Designing a minibinder against an HTH araC/xylS-type domain-containing protein

A tryptophan on a strand marks the site studied here, beside a helix rich in alanine and arginine. The target is an HTH araC/xylS-type domain-containing protein, and the binder has 78 residues.

Target sequence: MAEHRYQSWMRYFTPGPVHHRLGLVCLGVGMQHGALPPVGPRTLDHHVAVVISAGRGWCTHPDDTRGRRHEVVAPALLWITPGVPHHFGADPVEGWDESFVDFTGSAVTAYTELGCIEPGRPLVPLTDAGPARAAIARVARAARPGNPLLEIEAAAAVHELLVALRRARADTTADGAPVLEALARDAFLPLSVAEHAARHGMTAAELRTAVRRSAGCSPKDYLLGIRLGRAKELLAGTDLPVSTVARRVGYDDPAYFSRLFTRRVGTPPVQFRAAQSRKVPGGYTSRVPDPGRPPRVPPAR

Starting binder: MAKKVELTLETVKKEIKKQNPSASDKQVEKLAKIILKEMKENGSLFGSSDGPSSEDMSIEQQIFFMVFIESEDLPKLS

Every structure and binding outcome described here is a computed prediction, not a measurement.

At the start, the binder's third helix lays Phe64, Phe65, Phe68 and Ile69 across the target's strands and helix, with Phe65 against the tryptophan, target Trp9. The binder's first helix adds Lys18 and Gln19. Each variant makes replacements in the working design, the best binder so far, and is compared with it.

The first variant changes Lys18 to Arg, and predicted binding is much stronger. The lysine rests on target His33 and hydrogen bonds to target Gln7. Arginine stays against His33, hydrogen bonds to it instead, and forms a salt bridge with target Asp97. Its broad, charged guanidinium group probably serves both partners at once. This becomes the working design.

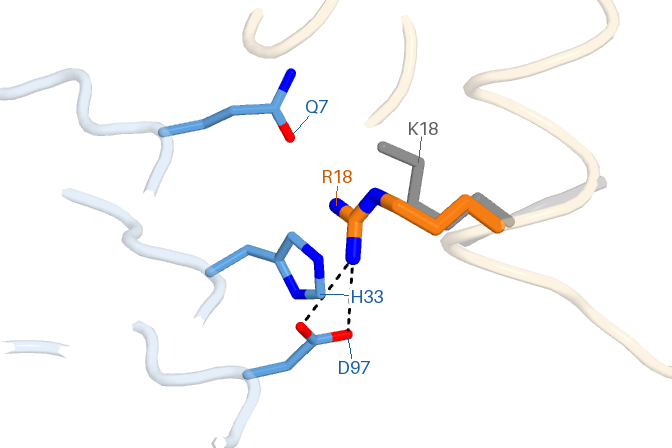
Lys18 to Arg, with the old side chain gray, the new one orange, and target Gln7, His33 and Asp97 blue. The close-ups each come from a single predicted structure, whose polar contacts are dashed; the text counts only contacts that most of the models share.

Combining Arg18 to Tyr, Phe46 to Met, Glu55 to Gln and Glu60 to Arg sends computed binding sharply down. Uncharged tyrosine loses the bridge to target Asp97, loop position 46 leaves target Pro145, and the binder shifts, breaking Gln19's hydrogen bond to target Arg133. Any of these losses may contribute.

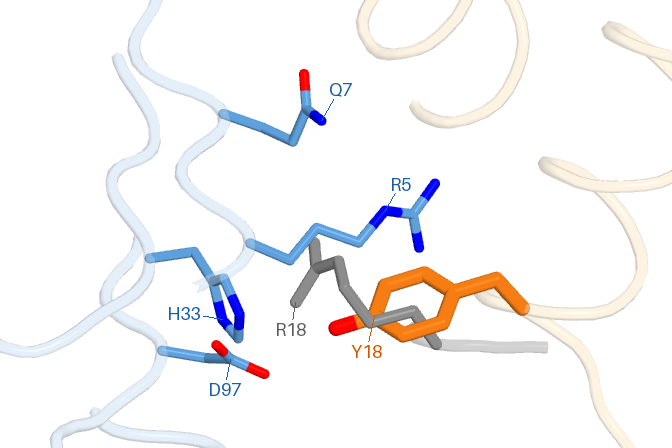
Arg18 to Tyr, with target Arg5, Gln7, His33 and Asp97.

With Leu45 to Ile, Phe46 to Met, Phe68 to Leu and Ile69 to Asp, the predicted effect is strongly negative. The variant cannot be placed reliably, so its contacts are unknown. Shrinking the ring that lies between target Met31 and Ala137, and putting a charge against target Ala140, are both plausible costs.

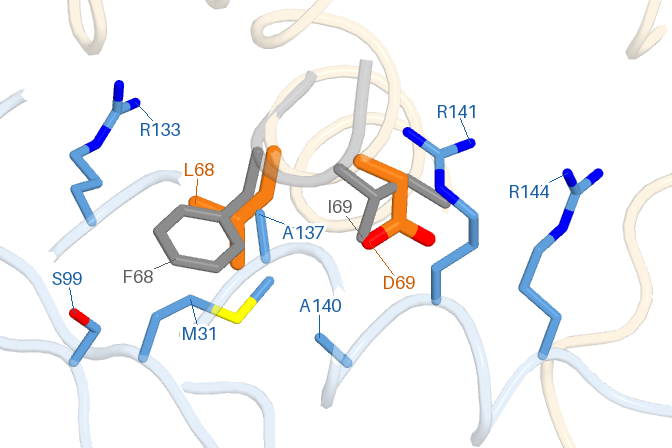
Phe68 to Leu and Ile69 to Asp, overlaid on the earlier pose, with target Met31, Ala137, Ala140 and Arg141.

The next variant carries Thr11 to Asp, Val12 to Ile and Phe64 to Met, and the modelled interaction gets stronger. Binder positions 11 and 12 make no lasting target contact. Position 64 keeps target Gln7 and Met31 but trades Ser8, Gln32 and His33 for Trp9, which binder Phe68 now also touches. Flexible methionine may fit these strands better, although its effect is not isolated. All three replacements are kept.

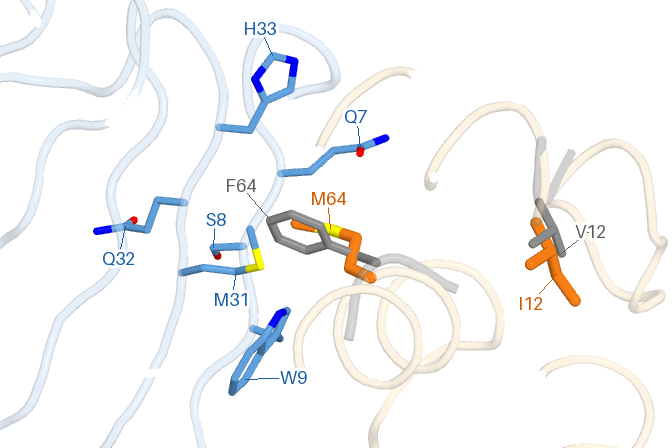
Phe64 to Met and Val12 to Ile, with target Gln7, Trp9, Met31 and His33.

Arg18 to Lys, Met57 to Ile and Glu70 to Asp together make predicted binding much weaker. No dependable arrangement emerges. In the working design these positions reach target Asp97, Trp9 and Arg141 respectively, and the new side chains, though chemically similar, may fall short.

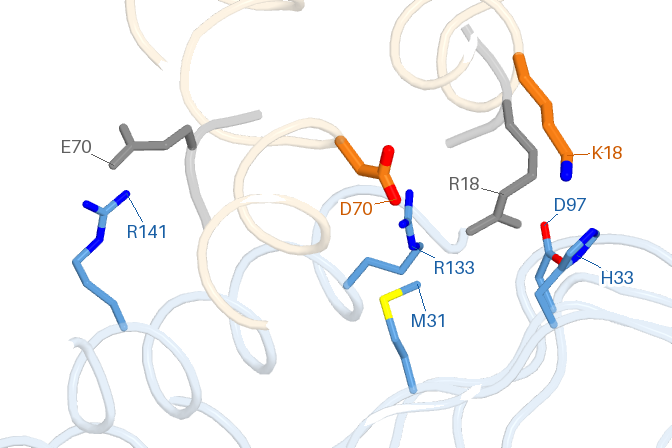
Arg18 to Lys and Glu70 to Asp, overlaid on the earlier pose, with target His33, Asp97 and Arg141.

For Leu45 to Ile, Phe65 to Leu and Glu70 to Asp, computed binding drops steeply, and the binder's placement is uncertain. Phe65 had rested against target Trp9, Ala140 and Arg144, so losing its broad aromatic face is one possible cause.

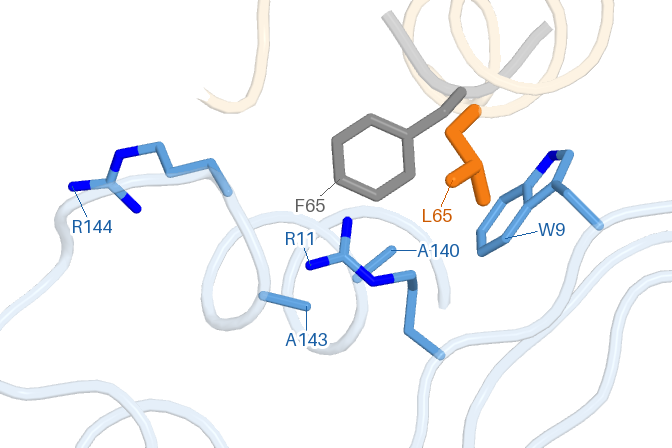
Phe65 to Leu, overlaid on the earlier pose, with target Trp9, Ala140 and Arg144.

Ile69 to Gln, alone, has a large negative predicted effect. Both residues lie against target Ala140 and Arg141 and make the same backbone hydrogen bond to Arg141, so the contacts do not explain the result. Perhaps a polar amide is costly to shield from water here.

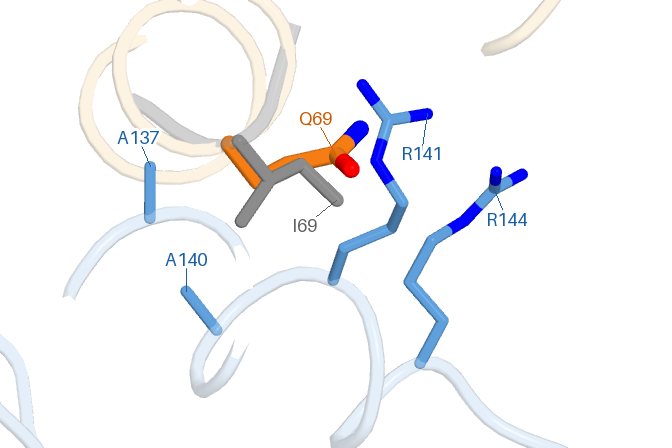
Ile69 to Gln, with target Ala137, Ala140, Arg141 and Arg144.

When Arg18 to Glu, Phe46 to Leu, Pro52 to Ala and Ile69 to Phe are combined, the modelled interaction gets far weaker. Without a trustworthy structure, reasons are conjecture: glutamate may repel target Asp97, and a rigid ring may crowd the target helix at Ala140.

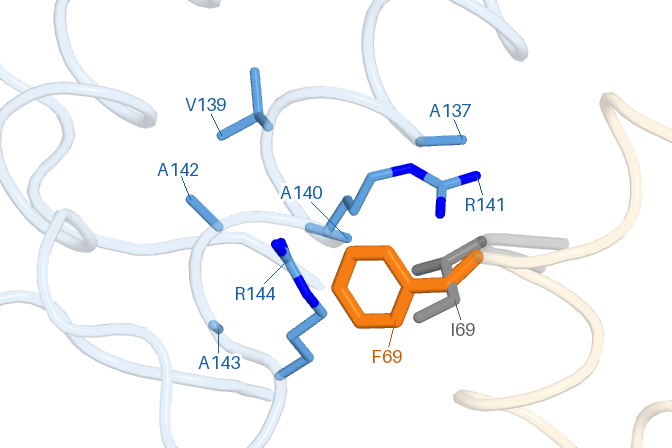
Ile69 to Phe, overlaid on the earlier pose, with target Ala137, Ala140, Arg141 and Arg144.

Another variant brings Pro52 to Lys, Glu55 to Asp, Phe65 to Tyr and Met66 to Phe, and computed binding goes up. Of these positions, only 65 touches the target consistently. Tyrosine keeps a ring against target Trp9 and Ala140, reaches Arg11 and Pro145, and hydrogen bonds to the target backbone at Ala140, Ala143 and Arg144. Its hydroxyl probably suits the end of this helix, where backbone groups lack their usual partners.

The binder also shifts: its Phe46 meets target Arg144 and its Asp73 pairs with target Arg141, while its Leu45 and Met57 leave target Pro145 and Trp9. The gain belongs to the whole set, and all four replacements enter the working design.

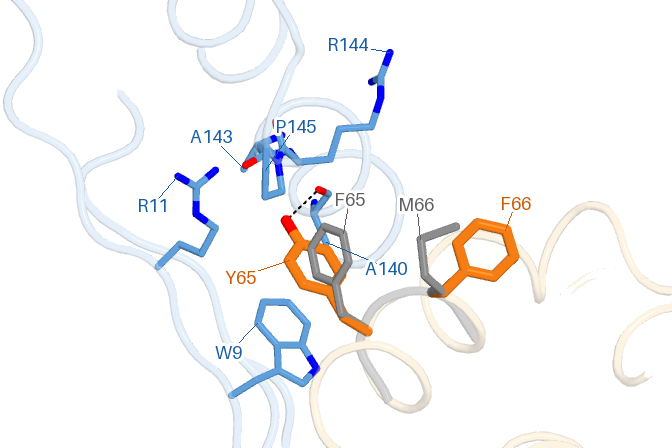
Phe65 to Tyr and Met66 to Phe, with target Trp9, Arg11, Ala140, Ala143, Arg144 and Pro145.

With Arg18 to Lys, Asp55 to Glu and Tyr65 to Phe, predicted binding is weaker. Lysine still rests on target His33 but loses the hydrogen bond and the bridge to target Asp97. Phenylalanine gives up the bonds to the target backbone. Either loss could account for the decline.

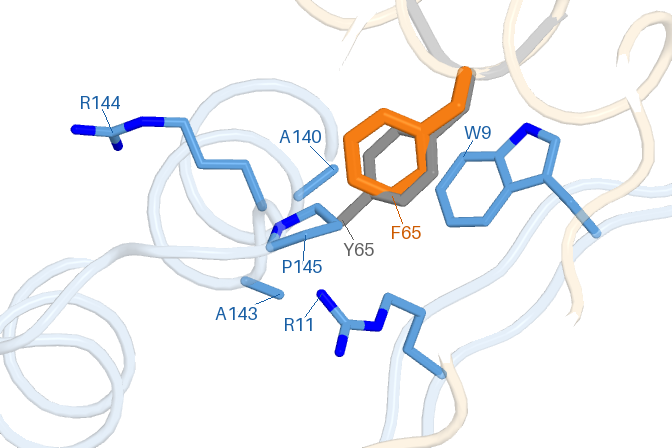
Tyr65 to Phe, with target Trp9, Ala140, Ala143 and Arg144.

Phe68 to Leu, by itself, makes the modelled interaction weaker. The ring spans the target's strands and helix. Leucine retains target Trp9, Met31 and Ala137 but loses Ser99, Arg133, Ile136 and Ala140, and the binder moves. Since both side chains are nonpolar, size and shape appear to matter here.

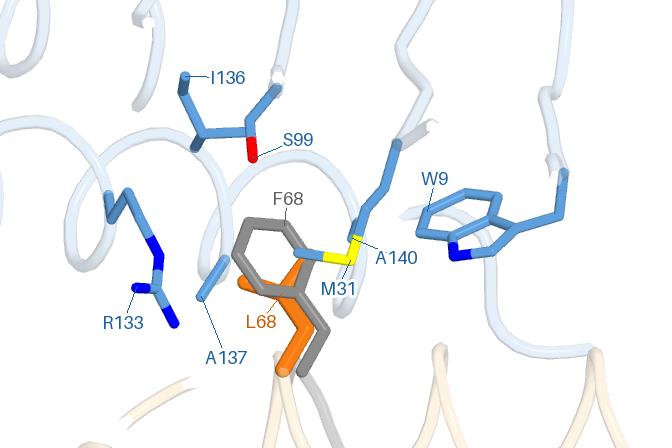
Phe68 to Leu, with target Trp9, Met31, Ser99, Arg133, Ile136, Ala137 and Ala140.

Gln19 to Glu, Tyr65 to Leu, Phe68 to Arg and Ile69 to Phe have a strongly negative predicted effect, leaving no credible placement. The set removes the tyrosine hydroxyl and puts a positive charge where Phe68 lay beside target Arg133, either of which could disrupt the fit.

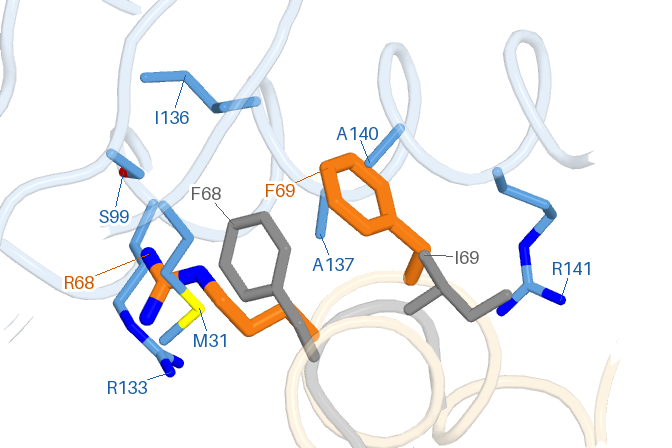
Ile69 to Phe and Phe68 to Arg, overlaid on the earlier pose, with target Met31, Arg133, Ala140 and Arg141.

After Arg18 to Lys, Met64 to Gln, Phe66 to Met and Glu70 to Asn, computed binding goes down. Gln64 gains a hydrogen bond to target Gln7 but leaves Trp9. The binder shifts, and its salt bridges to target Asp97 and Arg141 disappear. The new hydrogen bonding apparently does not compensate.

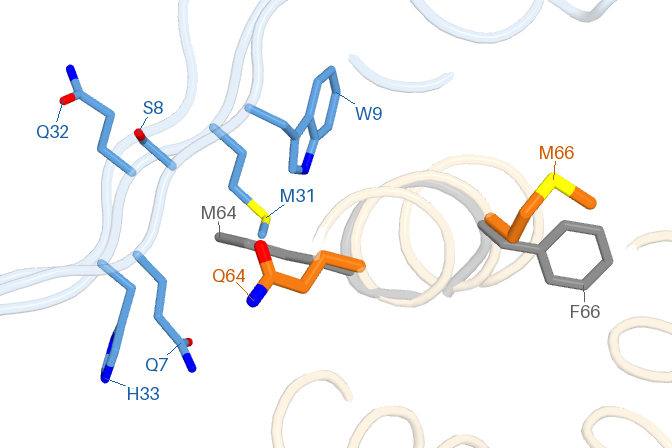
Met64 to Gln and Phe66 to Met, with target Gln7, Trp9 and Met31.

Glu60 to Thr leaves predicted binding about the same. Either side chain only grazes target Gln7, which suggests a peripheral position, although the binder shifts and its Met57 regains target Trp9. The working design keeps Glu60.

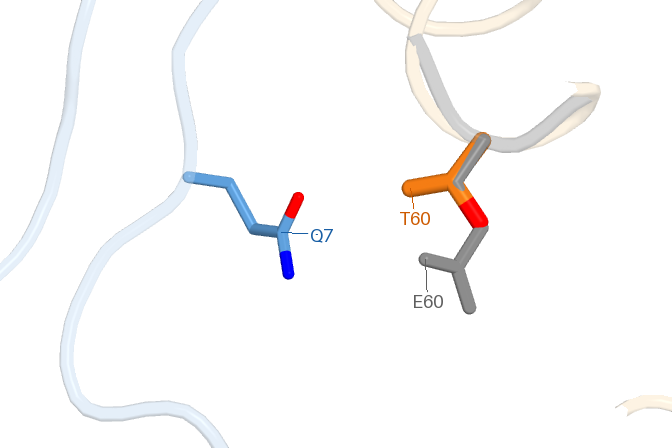
Glu60 to Thr, with target Gln7.

Lys52 to Pro, Phe68 to Arg and Glu70 to Gln make the modelled interaction much weaker, and the geometry is unresolved. Earlier working designs carry Pro52, so suspicion falls more on arginine in the largely nonpolar pocket beside target Arg133, though that replacement is not isolated.

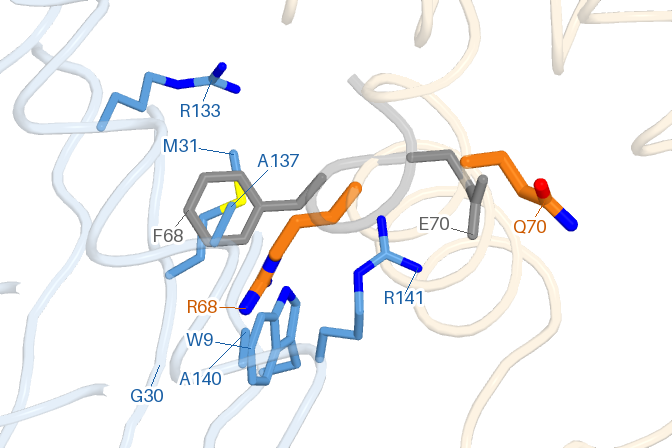
Phe68 to Arg and Glu70 to Gln, overlaid on the earlier pose, with target Trp9, Met31, Arg133 and Arg141.

For Gln19 to Ala, the predicted effect is large and negative. Glutamine lies against target Met31 and hydrogen bonds to target Arg133, whereas alanine offers only a backbone bond to Arg133. A methyl group presumably lacks both the reach and the polar tip that this position needs.

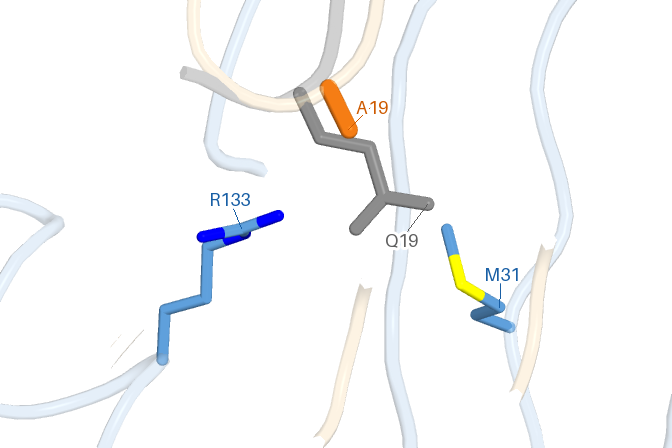
Gln19 to Ala, with target Met31 and Arg133.

With Glu70 to Ser, computed binding is essentially unchanged. The salt bridge from position 70 to target Arg141 vanishes, perhaps harmlessly because binder Asp73 pairs with the same arginine. The replacement is not adopted.

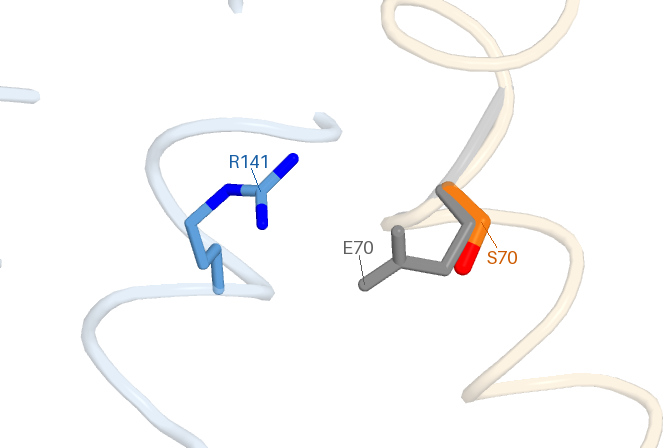
Glu70 to Ser, with target Arg141.

The best design overall carries Thr11 to Asp, Val12 to Ile, Lys18 to Arg, Pro52 to Lys, Glu55 to Asp, Phe64 to Met, Phe65 to Tyr and Met66 to Phe. Its predicted binding is much stronger than the starting binder's, and its interface is modelled with confidence.

Final binder: MAKKVELTLEDIKKEIKRQNPSASDKQVEKLAKIILKEMKENGSLFGSSDGKSSDDMSIEQQIMYFVFIESEDLPKLS

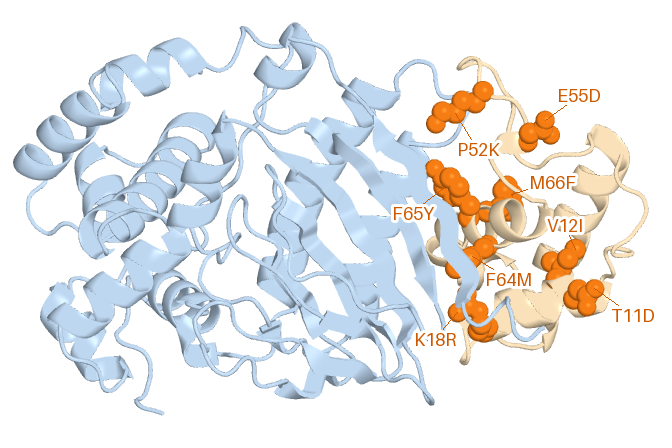
The final complex, with the target pale blue, the binder pale orange, and side chains that differ from the start as orange spheres.

Against this target, the predictions favor a nonpolar helix face supported by well-placed polar groups. Single replacements give the clearest evidence: binder position 18 prefers arginine for target His33 and Asp97, position 19 glutamine for Met31 and Arg133, position 68 a phenylalanine ring between strands and helix, and position 69 nonpolar isoleucine against Ala140. Combined replacements also point to tyrosine at 65, bonding to the target backbone, and methionine at 64, beside target Trp9.

Acidic binder residues complement the surrounding target arginines, although binder Glu60 and Glu70 can each be replaced with little predicted change. The predictions disfavor trimming positions 19 or 68 and making 69 polar. On the less direct evidence of combined replacements, they also disfavor a positive charge at 68, leucine at 65 and a bulky ring at 69.